Designing a Minibinder for Arginine–tRNA Ligase

The target is arginine–tRNA ligase from a Gammaproteobacteria bacterium, possibly just one domain of the enzyme.

Target sequence: MYEITSKAINYPLILQEYALERSPHSLVHFIKDFSATFHSFYEQSPVLSENKVTSNSRLLITSITKLILKNSFKILNVKPLEKM

Starting binder sequence: SSSLSKEEKVEKIEKLIEEKNPEAALLLLVLGFVADEDVSLKEKVKHAKEFKKIVEEAYKTGDFKKGSKKILEISAKHLSKETLELIIEILAQ

Predicted structure:
């Protein structure tokens, strides 16, 4: 939970840097890294019946991940990555 | 829900920080702030570095109650009632 939260904190900053064209590949690197972190969290989570805090945390983290990825792919459609 | 004011929801979260899992509260408040559609990108960017420092300090010192209270103080006026409610539901279990 700490690792995915730590990465999510950086998302607004990465969006700002991408929009200012200061770090043209940073958004793609973030998406790859965040997606890998989410998959690791999701696969390694405890059995839902044993920990309700973990179950609801999975729901929140999944919702945040969907929002971040949806928004990120929308932005990438406006500014293609071929210059990477 | 519809019965609790935003201030009452904040008071509930303060209580859950003291009585339940302050580490979870710290992380959920940050995640909720980043994900809340009522919080503008400008506000998210404005507080991002400060939130990162608070989280890092909490893990370094082990003082999650202090860290979560700091983030709640900063984020509460920006968070929607829906986000506060979700955090309460997760922490109250």
């Amino acid at each position: 939970m700490y690792e995915i939260t730590s990465k999510a904190i950086n998302y607004p900053l990465i969006l700002q840097e991408y929009a200012l064209e200061r770090s043209p590949h940073s958004l793609v690197h973030f998406i790859k890294d965040f997606s890998a972190t989410f998959h690791s969290f999701y696969e390694q989570s405890p059995v839902l019946s044993e920990n309700k805090v973990t179950s609801n945390s999975r729901l929140l983290i999944t919702s945040i991940t969907k929002l971040i990825l949806k928004n990120s792919f929308k932005i990438l459609n406006v500014k293609p990555l071929e210059k990477m | 829900s519809s019965s609790l004011s935003k201030e009452e929801k904040v008071e509930k979260i303060e209580k859950l920080i003291e009585e339940k899992n302050p580490e979870a509260a710290l992380l959920l408040l940050v995640l909720g702030f980043v994900a809340d559609e009522d919080v503008s990108l400008k506000e998210k960017v404005k507080h991002a570095k400060e939130f990162k420092k608070i989280v890092e300090e909490a893990y370094k010192t082990g003082d999650f109650k202090k860290g979560s209270k700091k983030i709640l103080e900063i984020s509460a006026k920006h968070l929607s009632k829906e986000t506060l409610e979700l955090i309460i539901e997760i922490l109250a279990q």

All structures and binding effects described here come from computation rather than measurement.

Step 1. Each substitution is made on the template, the best design so far, which for now is the starting binder. Tyr59, in the binder's third helix, rests against target Tyr2. What consequence does Y59E have for binding?

Prediction: Binding becomes weaker. The variant has no reliable modelled pose, so its contacts cannot be read. A plausible explanation is that a charged glutamate makes a poor partner for the target's aromatic ring. The template keeps Tyr59.

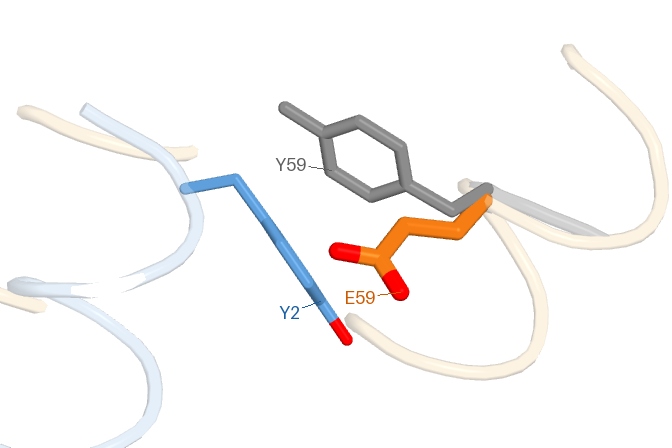
Y59E, overlaid on the earlier design's pose, near target Tyr2, with the old side chain gray, the new one orange and target residues blue. These views use one predicted model apiece and draw its polar contacts as dashes; some don't hold up in repeat predictions, and the text doesn't count them.

Step 2. Y59M puts methionine in place of the same binder tyrosine, the partner of target Tyr2. Does this variant lose or gain affinity relative to the template?

Prediction: There is no clear gain or loss. Met59 still lies against target Tyr2, although binder Leu28 loses touch with target Met1. A sizeable, uncharged side chain appears to be enough here, even without a ring. The template is unchanged.

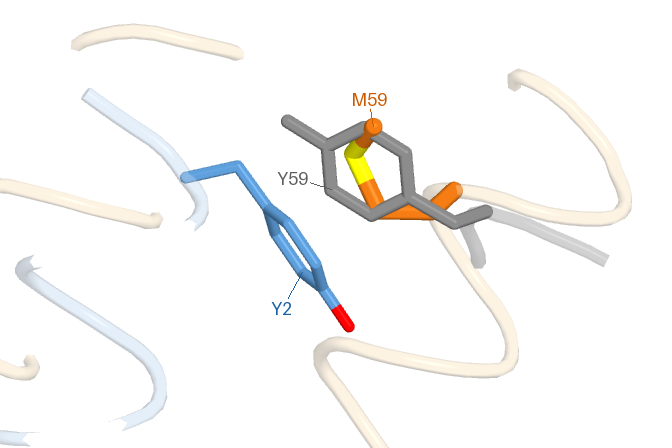
Y59M beside target Tyr2.

Step 3. Ala24, in the binder's second helix, only grazes target Met1. Does A24F raise, lower or preserve binding?

Prediction: It raises binding. Phe24 reaches target Met1, Val47 and Ile61, and the binder settles into a different pose. Binder Glu23 now meets target Met1, and binder Leu27 adds target Ile4 and Phe41. In exchange, binder Leu28 leaves target Met1 and Leu60, and binder Leu31 leaves target Thr5. The large ring probably covers a hydrophobic patch that alanine's methyl group cannot reach. A24F joins the template.

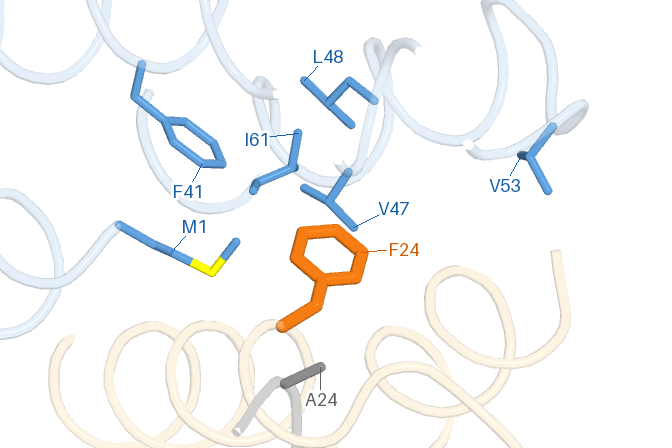
A24F among target Met1, Phe41, Val47, Leu48, Val53 and Ile61.

Step 4. Gln93, in the loop that ends the binder, now sits against target Val53 and Ser57. How does binding shift, if at all, with Q93N?

Prediction: It hardly shifts. Asparagine keeps the amide group but is one carbon shorter, and it only brushes target Val53, Thr54 and Ser57. Since looser contact costs so little, this end of the chain probably contributes little. Gln93 stays.

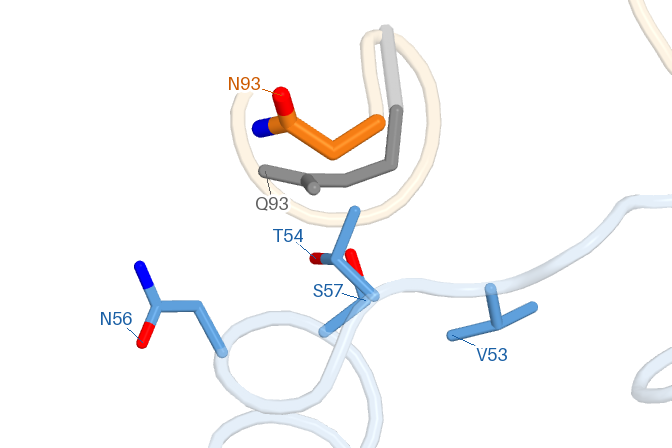
Q93N near target Val53, Thr54, Asn56 and Ser57.

Step 5. Q93E keeps the length of binder Gln93, which touches target Val53 and Ser57, but swaps its amide for a negative charge. What does this do to binding?

Prediction: Binding is essentially unchanged. Glu93 makes only glancing contact with target Thr54 and Ser57. A charge is likely tolerated because a terminal residue can stay surrounded by water. The template remains as it is.

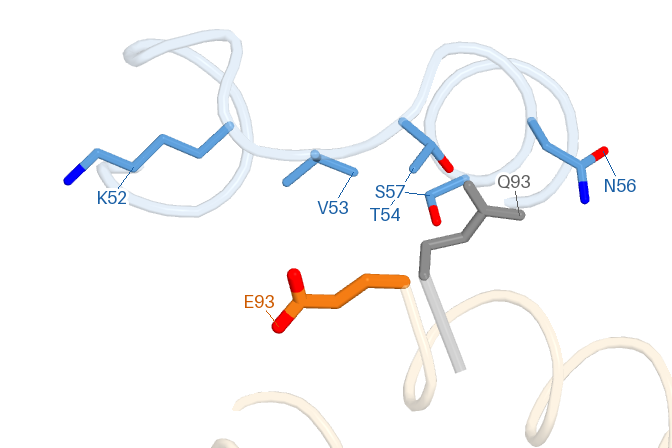
Q93E near target Lys52, Val53, Thr54, Asn56 and Ser57.

Step 6. Glu89, in the binder's fifth helix, just reaches target Leu60. Is affinity lost or gained when E89K reverses its charge?

Prediction: Neither, to any clear degree. Lys89 lies more fully against target Leu60, presumably through the hydrocarbon part of its side chain, while binder Gln93 loses target Val53. The sign of the charge seems to matter little here. The substitution is not carried forward.

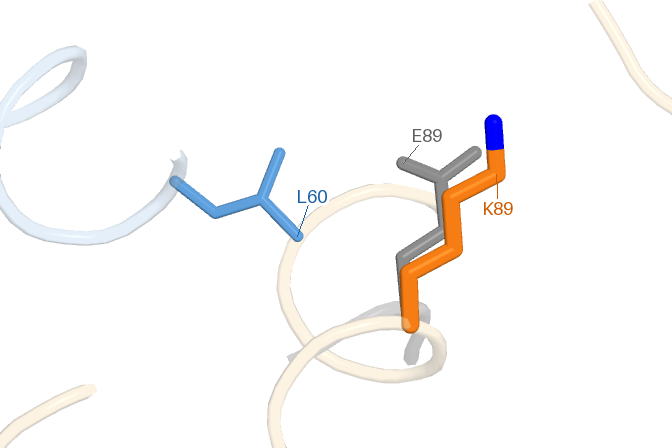
E89K beside target Leu60.

Step 7. Leu31, in the binder's second helix, presses on target Ile61. Is binding raised, lowered or preserved by L31D?

Prediction: It is lowered sharply. Asp31 forms a hydrogen bond to target Thr5 and touches target Ile64, and the pose moves. Some contacts appear, including binder Leu28 with target Leu60, but binder Glu23, Phe24 and Leu27 part from target Met1, Val47 and Ile4, respectively. The hydrogen bond probably cannot repay the cost of removing leucine's packing and drawing a charge out of water into hydrophobic surroundings. Leu31 stays.

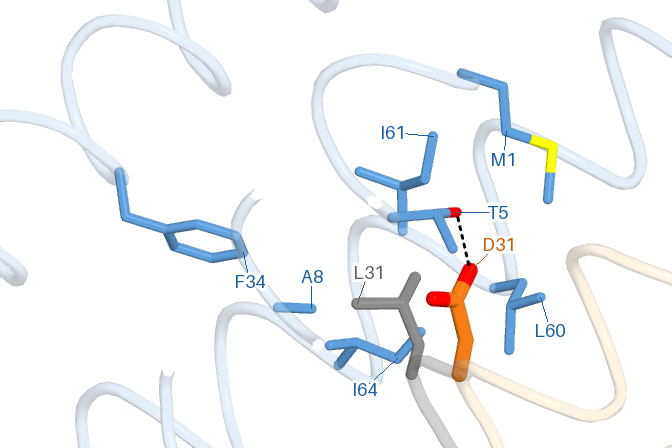
L31D among target Met1, Thr5, Ala8, Phe34, Leu60, Ile61 and Ile64.

Step 8. Ile90, in the binder's fifth helix, lies against target Leu60 and Ile61. Which way does binding shift, if either, with I90F?

Prediction: It shifts downward. Phe90 keeps target Leu60 but meets Ser63 instead of Ile61. Binder Leu28 and Leu31 also lose target Ile61, and binder Phe24 loses target Val47. The ring may be too bulky for this spot, disturbing the packing of its neighbours even though it is hydrophobic. The template keeps Ile90.

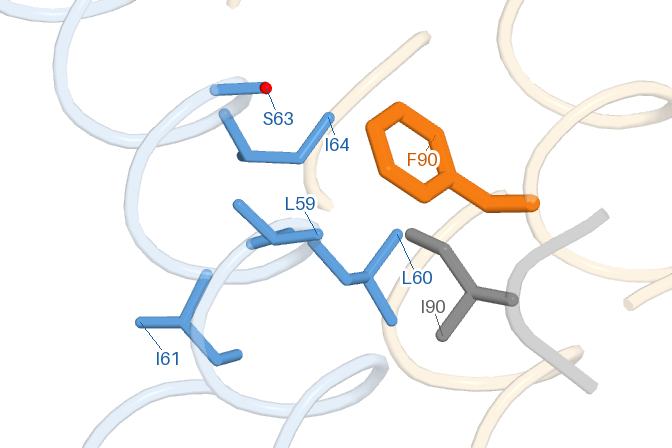
I90F near target Leu59, Leu60, Ile61, Ser63 and Ile64.

Step 9. Thr83, also in the binder's fifth helix, has no consistent contact with the target. What consequence does T83I have for binding?

Prediction: Binding becomes stronger. Yet Ile83 only skims target Leu67, while binder Glu37, Leu86 and Gln93 lose their respective contacts with target Leu67, Leu60 and Ser57. The contacts do not explain the gain. Isoleucine may suit a nearby leucine better than threonine's hydroxyl does, or it may steady the binder's helix. T83I joins A24F in the template.

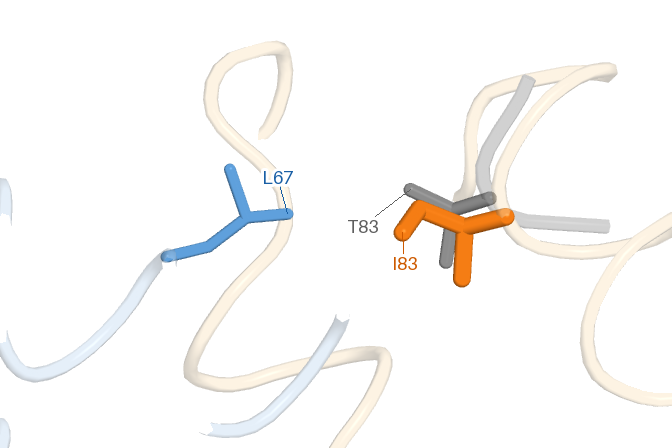
T83I near target Leu67.

Step 10. Val34, in the binder's second helix, nestles against target Ala8, Pro12 and Ile68. Does the V34I variant, larger by one carbon, lose or gain affinity?

Prediction: It loses affinity. Ile34 retains target Pro12 and Ile68 and picks up Tyr11, but both it and binder Val30 lose target Ala8. Valine probably fills the available space already, so the extra carbon may hold this part of the helix away from the target. Val34 stays.

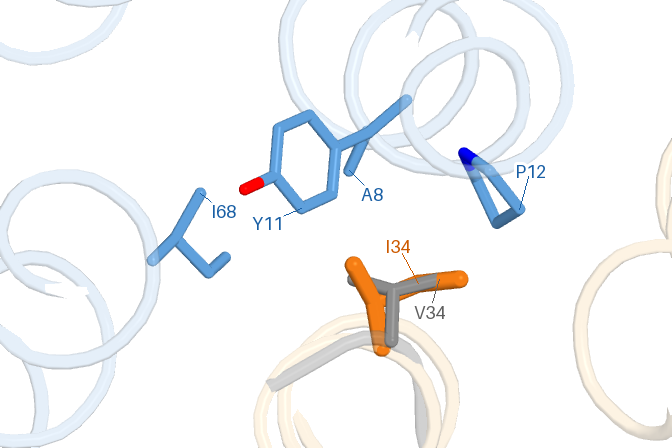
V34I among target Ala8, Tyr11, Pro12 and Ile68.

Step 11. Leu27, in the same binder helix, contacts target Met1, Ile4, Thr5 and Phe41. Does L27I raise, lower or preserve binding?

Prediction: It lowers binding. Ile27 holds on to target Met1 and Phe41 but not Ile4 or Thr5, and binder Val30 loses target Ala8. New contacts elsewhere, such as binder Glu56 with target Tyr2, do not compensate. Isoleucine has the same atoms as leucine but branches closer to the backbone, which likely fits this site less well. The template keeps Leu27.

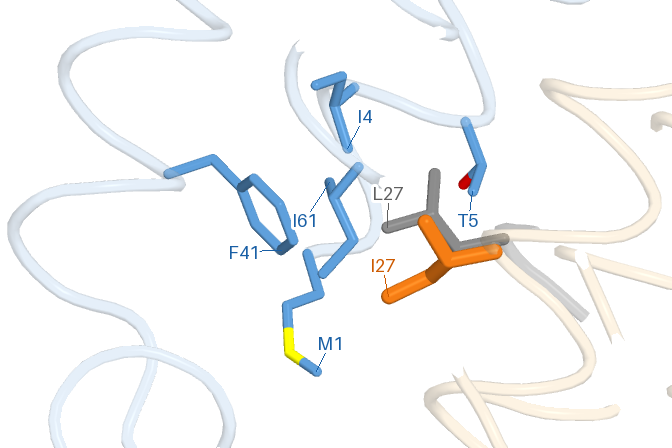
L27I among target Met1, Ile4, Thr5, Phe41 and Ile61.

Step 12. Binder Ile90 still rests on target Leu60 and Ile61. How does binding shift, if at all, with I90E?

Prediction: It shifts downward. Glu90 touches target Leu60 and forms a hydrogen bond to the backbone of target Ile61, and binder Glu37 reaches target Asn71. As with I90F, however, binder Phe24 loses target Val47 and binder Leu28 loses target Ile61. Together, the two variants suggest that this position needs both isoleucine's compact shape and its nonpolar character. Ile90 stays.

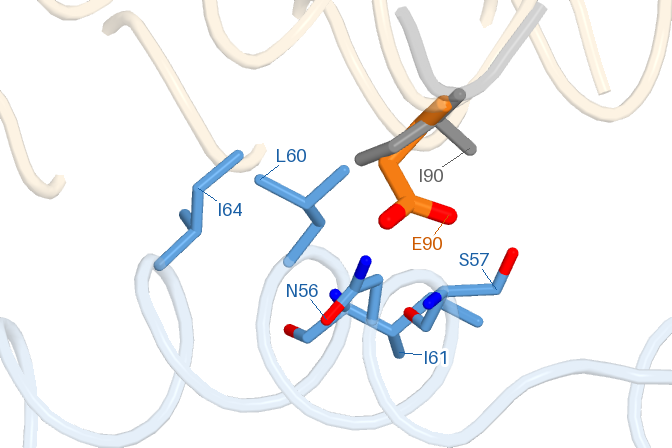
I90E near target Asn56, Ser57, Leu60, Ile61 and Ile64.

Step 13. Leu86, in the binder's fifth helix, touches target Ile64. What effect does L86Y have on binding?

Prediction: Binding becomes stronger. Tyr86 spans target Leu60 and Ile64, and binder Ala35 also meets target Ile64. Farther away, binder Glu56 now lies against target Tyr2 and forms a hydrogen bond with it. The broad ring probably covers more of the target helix's hydrophobic face, though the distant changes may also help. L86Y is added to the template.

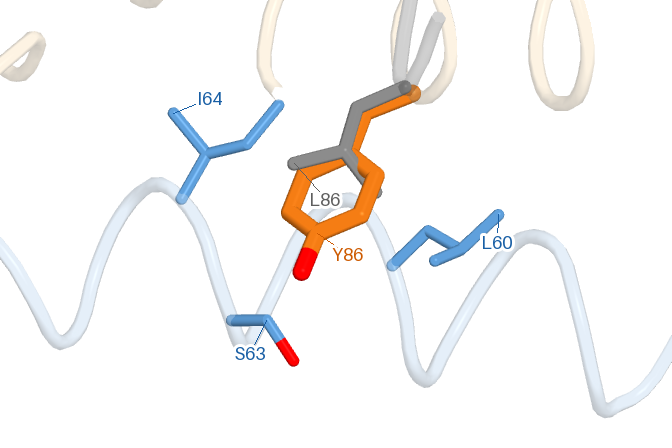
L86Y beside target Leu60, Ser63 and Ile64.

Step 14. In the current template, binder Tyr59 both leans on target Tyr2 and forms a hydrogen bond to its backbone. Does Y59E lose or gain affinity in this setting?

Prediction: It loses a great deal of affinity. Glu59 still touches target Tyr2, but the backbone hydrogen bond disappears, as does the hydrogen bond from binder Glu56 to Tyr2. Binder Val30 also loses target Ala8. Because methionine was tolerated in the starting design, the missing tyrosine hydroxyl is unlikely to be the whole explanation. A negative charge, close to that of binder Glu56, is probably unwelcome here. Tyr59 stays.

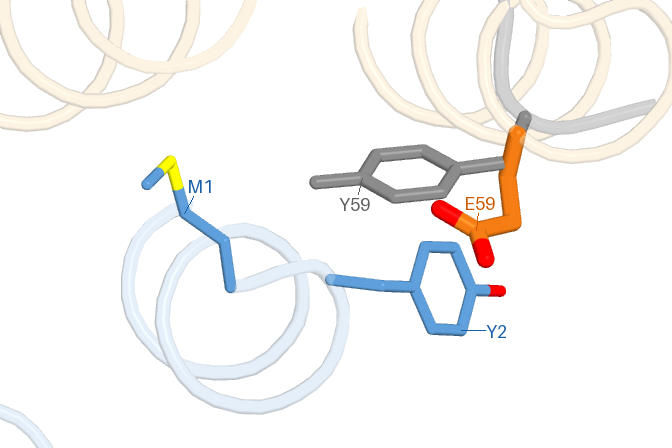
Y59E beside target Met1 and Tyr2.

Step 15. Binder Gln93 now rests on target Val53 alone. Does Q93N raise, lower or preserve binding on this template?

Prediction: It roughly preserves binding. Asn93 lightly touches target Val53 and Ser57. The result agrees with the earlier steps at this position and again suggests a forgiving edge of the interface. The template keeps Gln93.

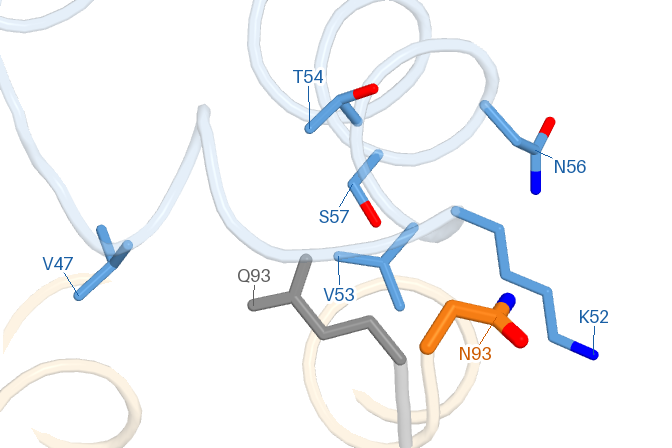
Q93N near target Val47, Lys52, Val53, Thr54, Asn56 and Ser57.

Step 16. Binder Leu31 now sits against target Phe34 and Ile64. Which way does binding shift, if either, with L31P?

Prediction: It shifts downward. Pro31 touches target Ile64 and Ile68 but not Phe34, and the pose changes. Binder Phe24 moves from target Met1 and Val47 to Asn56 and Leu60, binder Leu27 gains target Leu60, and binder Glu23 loses target Met1. Proline lacks leucine's reach and cannot donate a backbone hydrogen bond, so it likely both thins the packing and strains the helix. Leu31 stays.

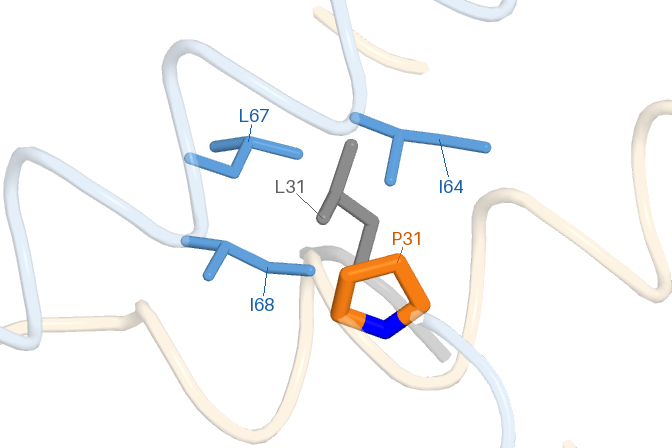
L31P, with the old binder overlaid on the new pose, near target Ile64, Leu67 and Ile68.

The best design overall carries A24F, T83I and L86Y. It is predicted to bind far better than the starting binder, and its interface is modelled with confidence.

Final binder sequence: SSSLSKEEKVEKIEKLIEEKNPEFALLLLVLGFVADEDVSLKEKVKHAKEFKKIVEEAYKTGDFKKGSKKILEISAKHLSKEILEYIIEILAQ

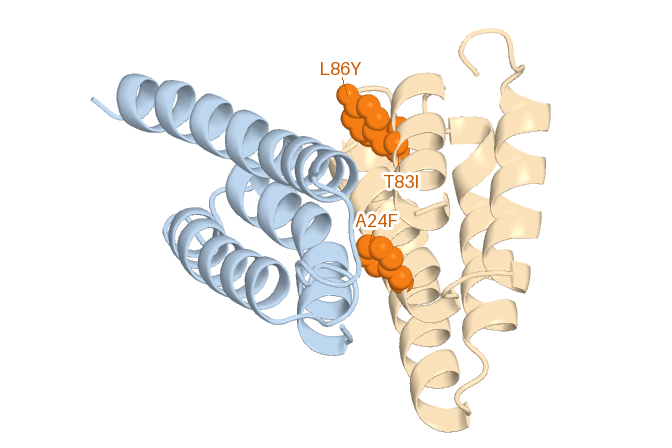
The whole final complex, with the target pale blue, the binder pale orange and the side chains that differ from the start as orange spheres.

For this target, the predictions favor a mostly hydrophobic interface with closely matched shapes. The binder's second helix carries much of it. Position 24 favors a large ring over alanine, with phenylalanine covering target Met1, Phe41, Val47 and Ile61. Position 27 favors leucine against target Met1, Ile4, Thr5 and Phe41, position 31 favors leucine against target Phe34 and Ile64, and position 34 favors the smaller valine against target Ala8 and Pro12.

On the binder's third helix, position 59 favors a large, uncharged partner for target Tyr2, with tyrosine also supplying a hydrogen bond. The rest of that helix, untested here, lies along target Ile9, Pro12 and their neighbours. On the fifth helix, the predictions favor tyrosine at 86 over target Leu60 and Ile64, a compact isoleucine at 90 against target Leu60 and Ile61, and, for less clear reasons, isoleucine at 83. Binder positions 89 and 93 accept the polar and charged alternatives tried.

The predictions argue against negative charges at binder positions 31, 59 and 90, even where they gain a hydrogen bond. They also disfavor proline at 31, extra bulk at 34 and 90, and branching near the backbone at 27.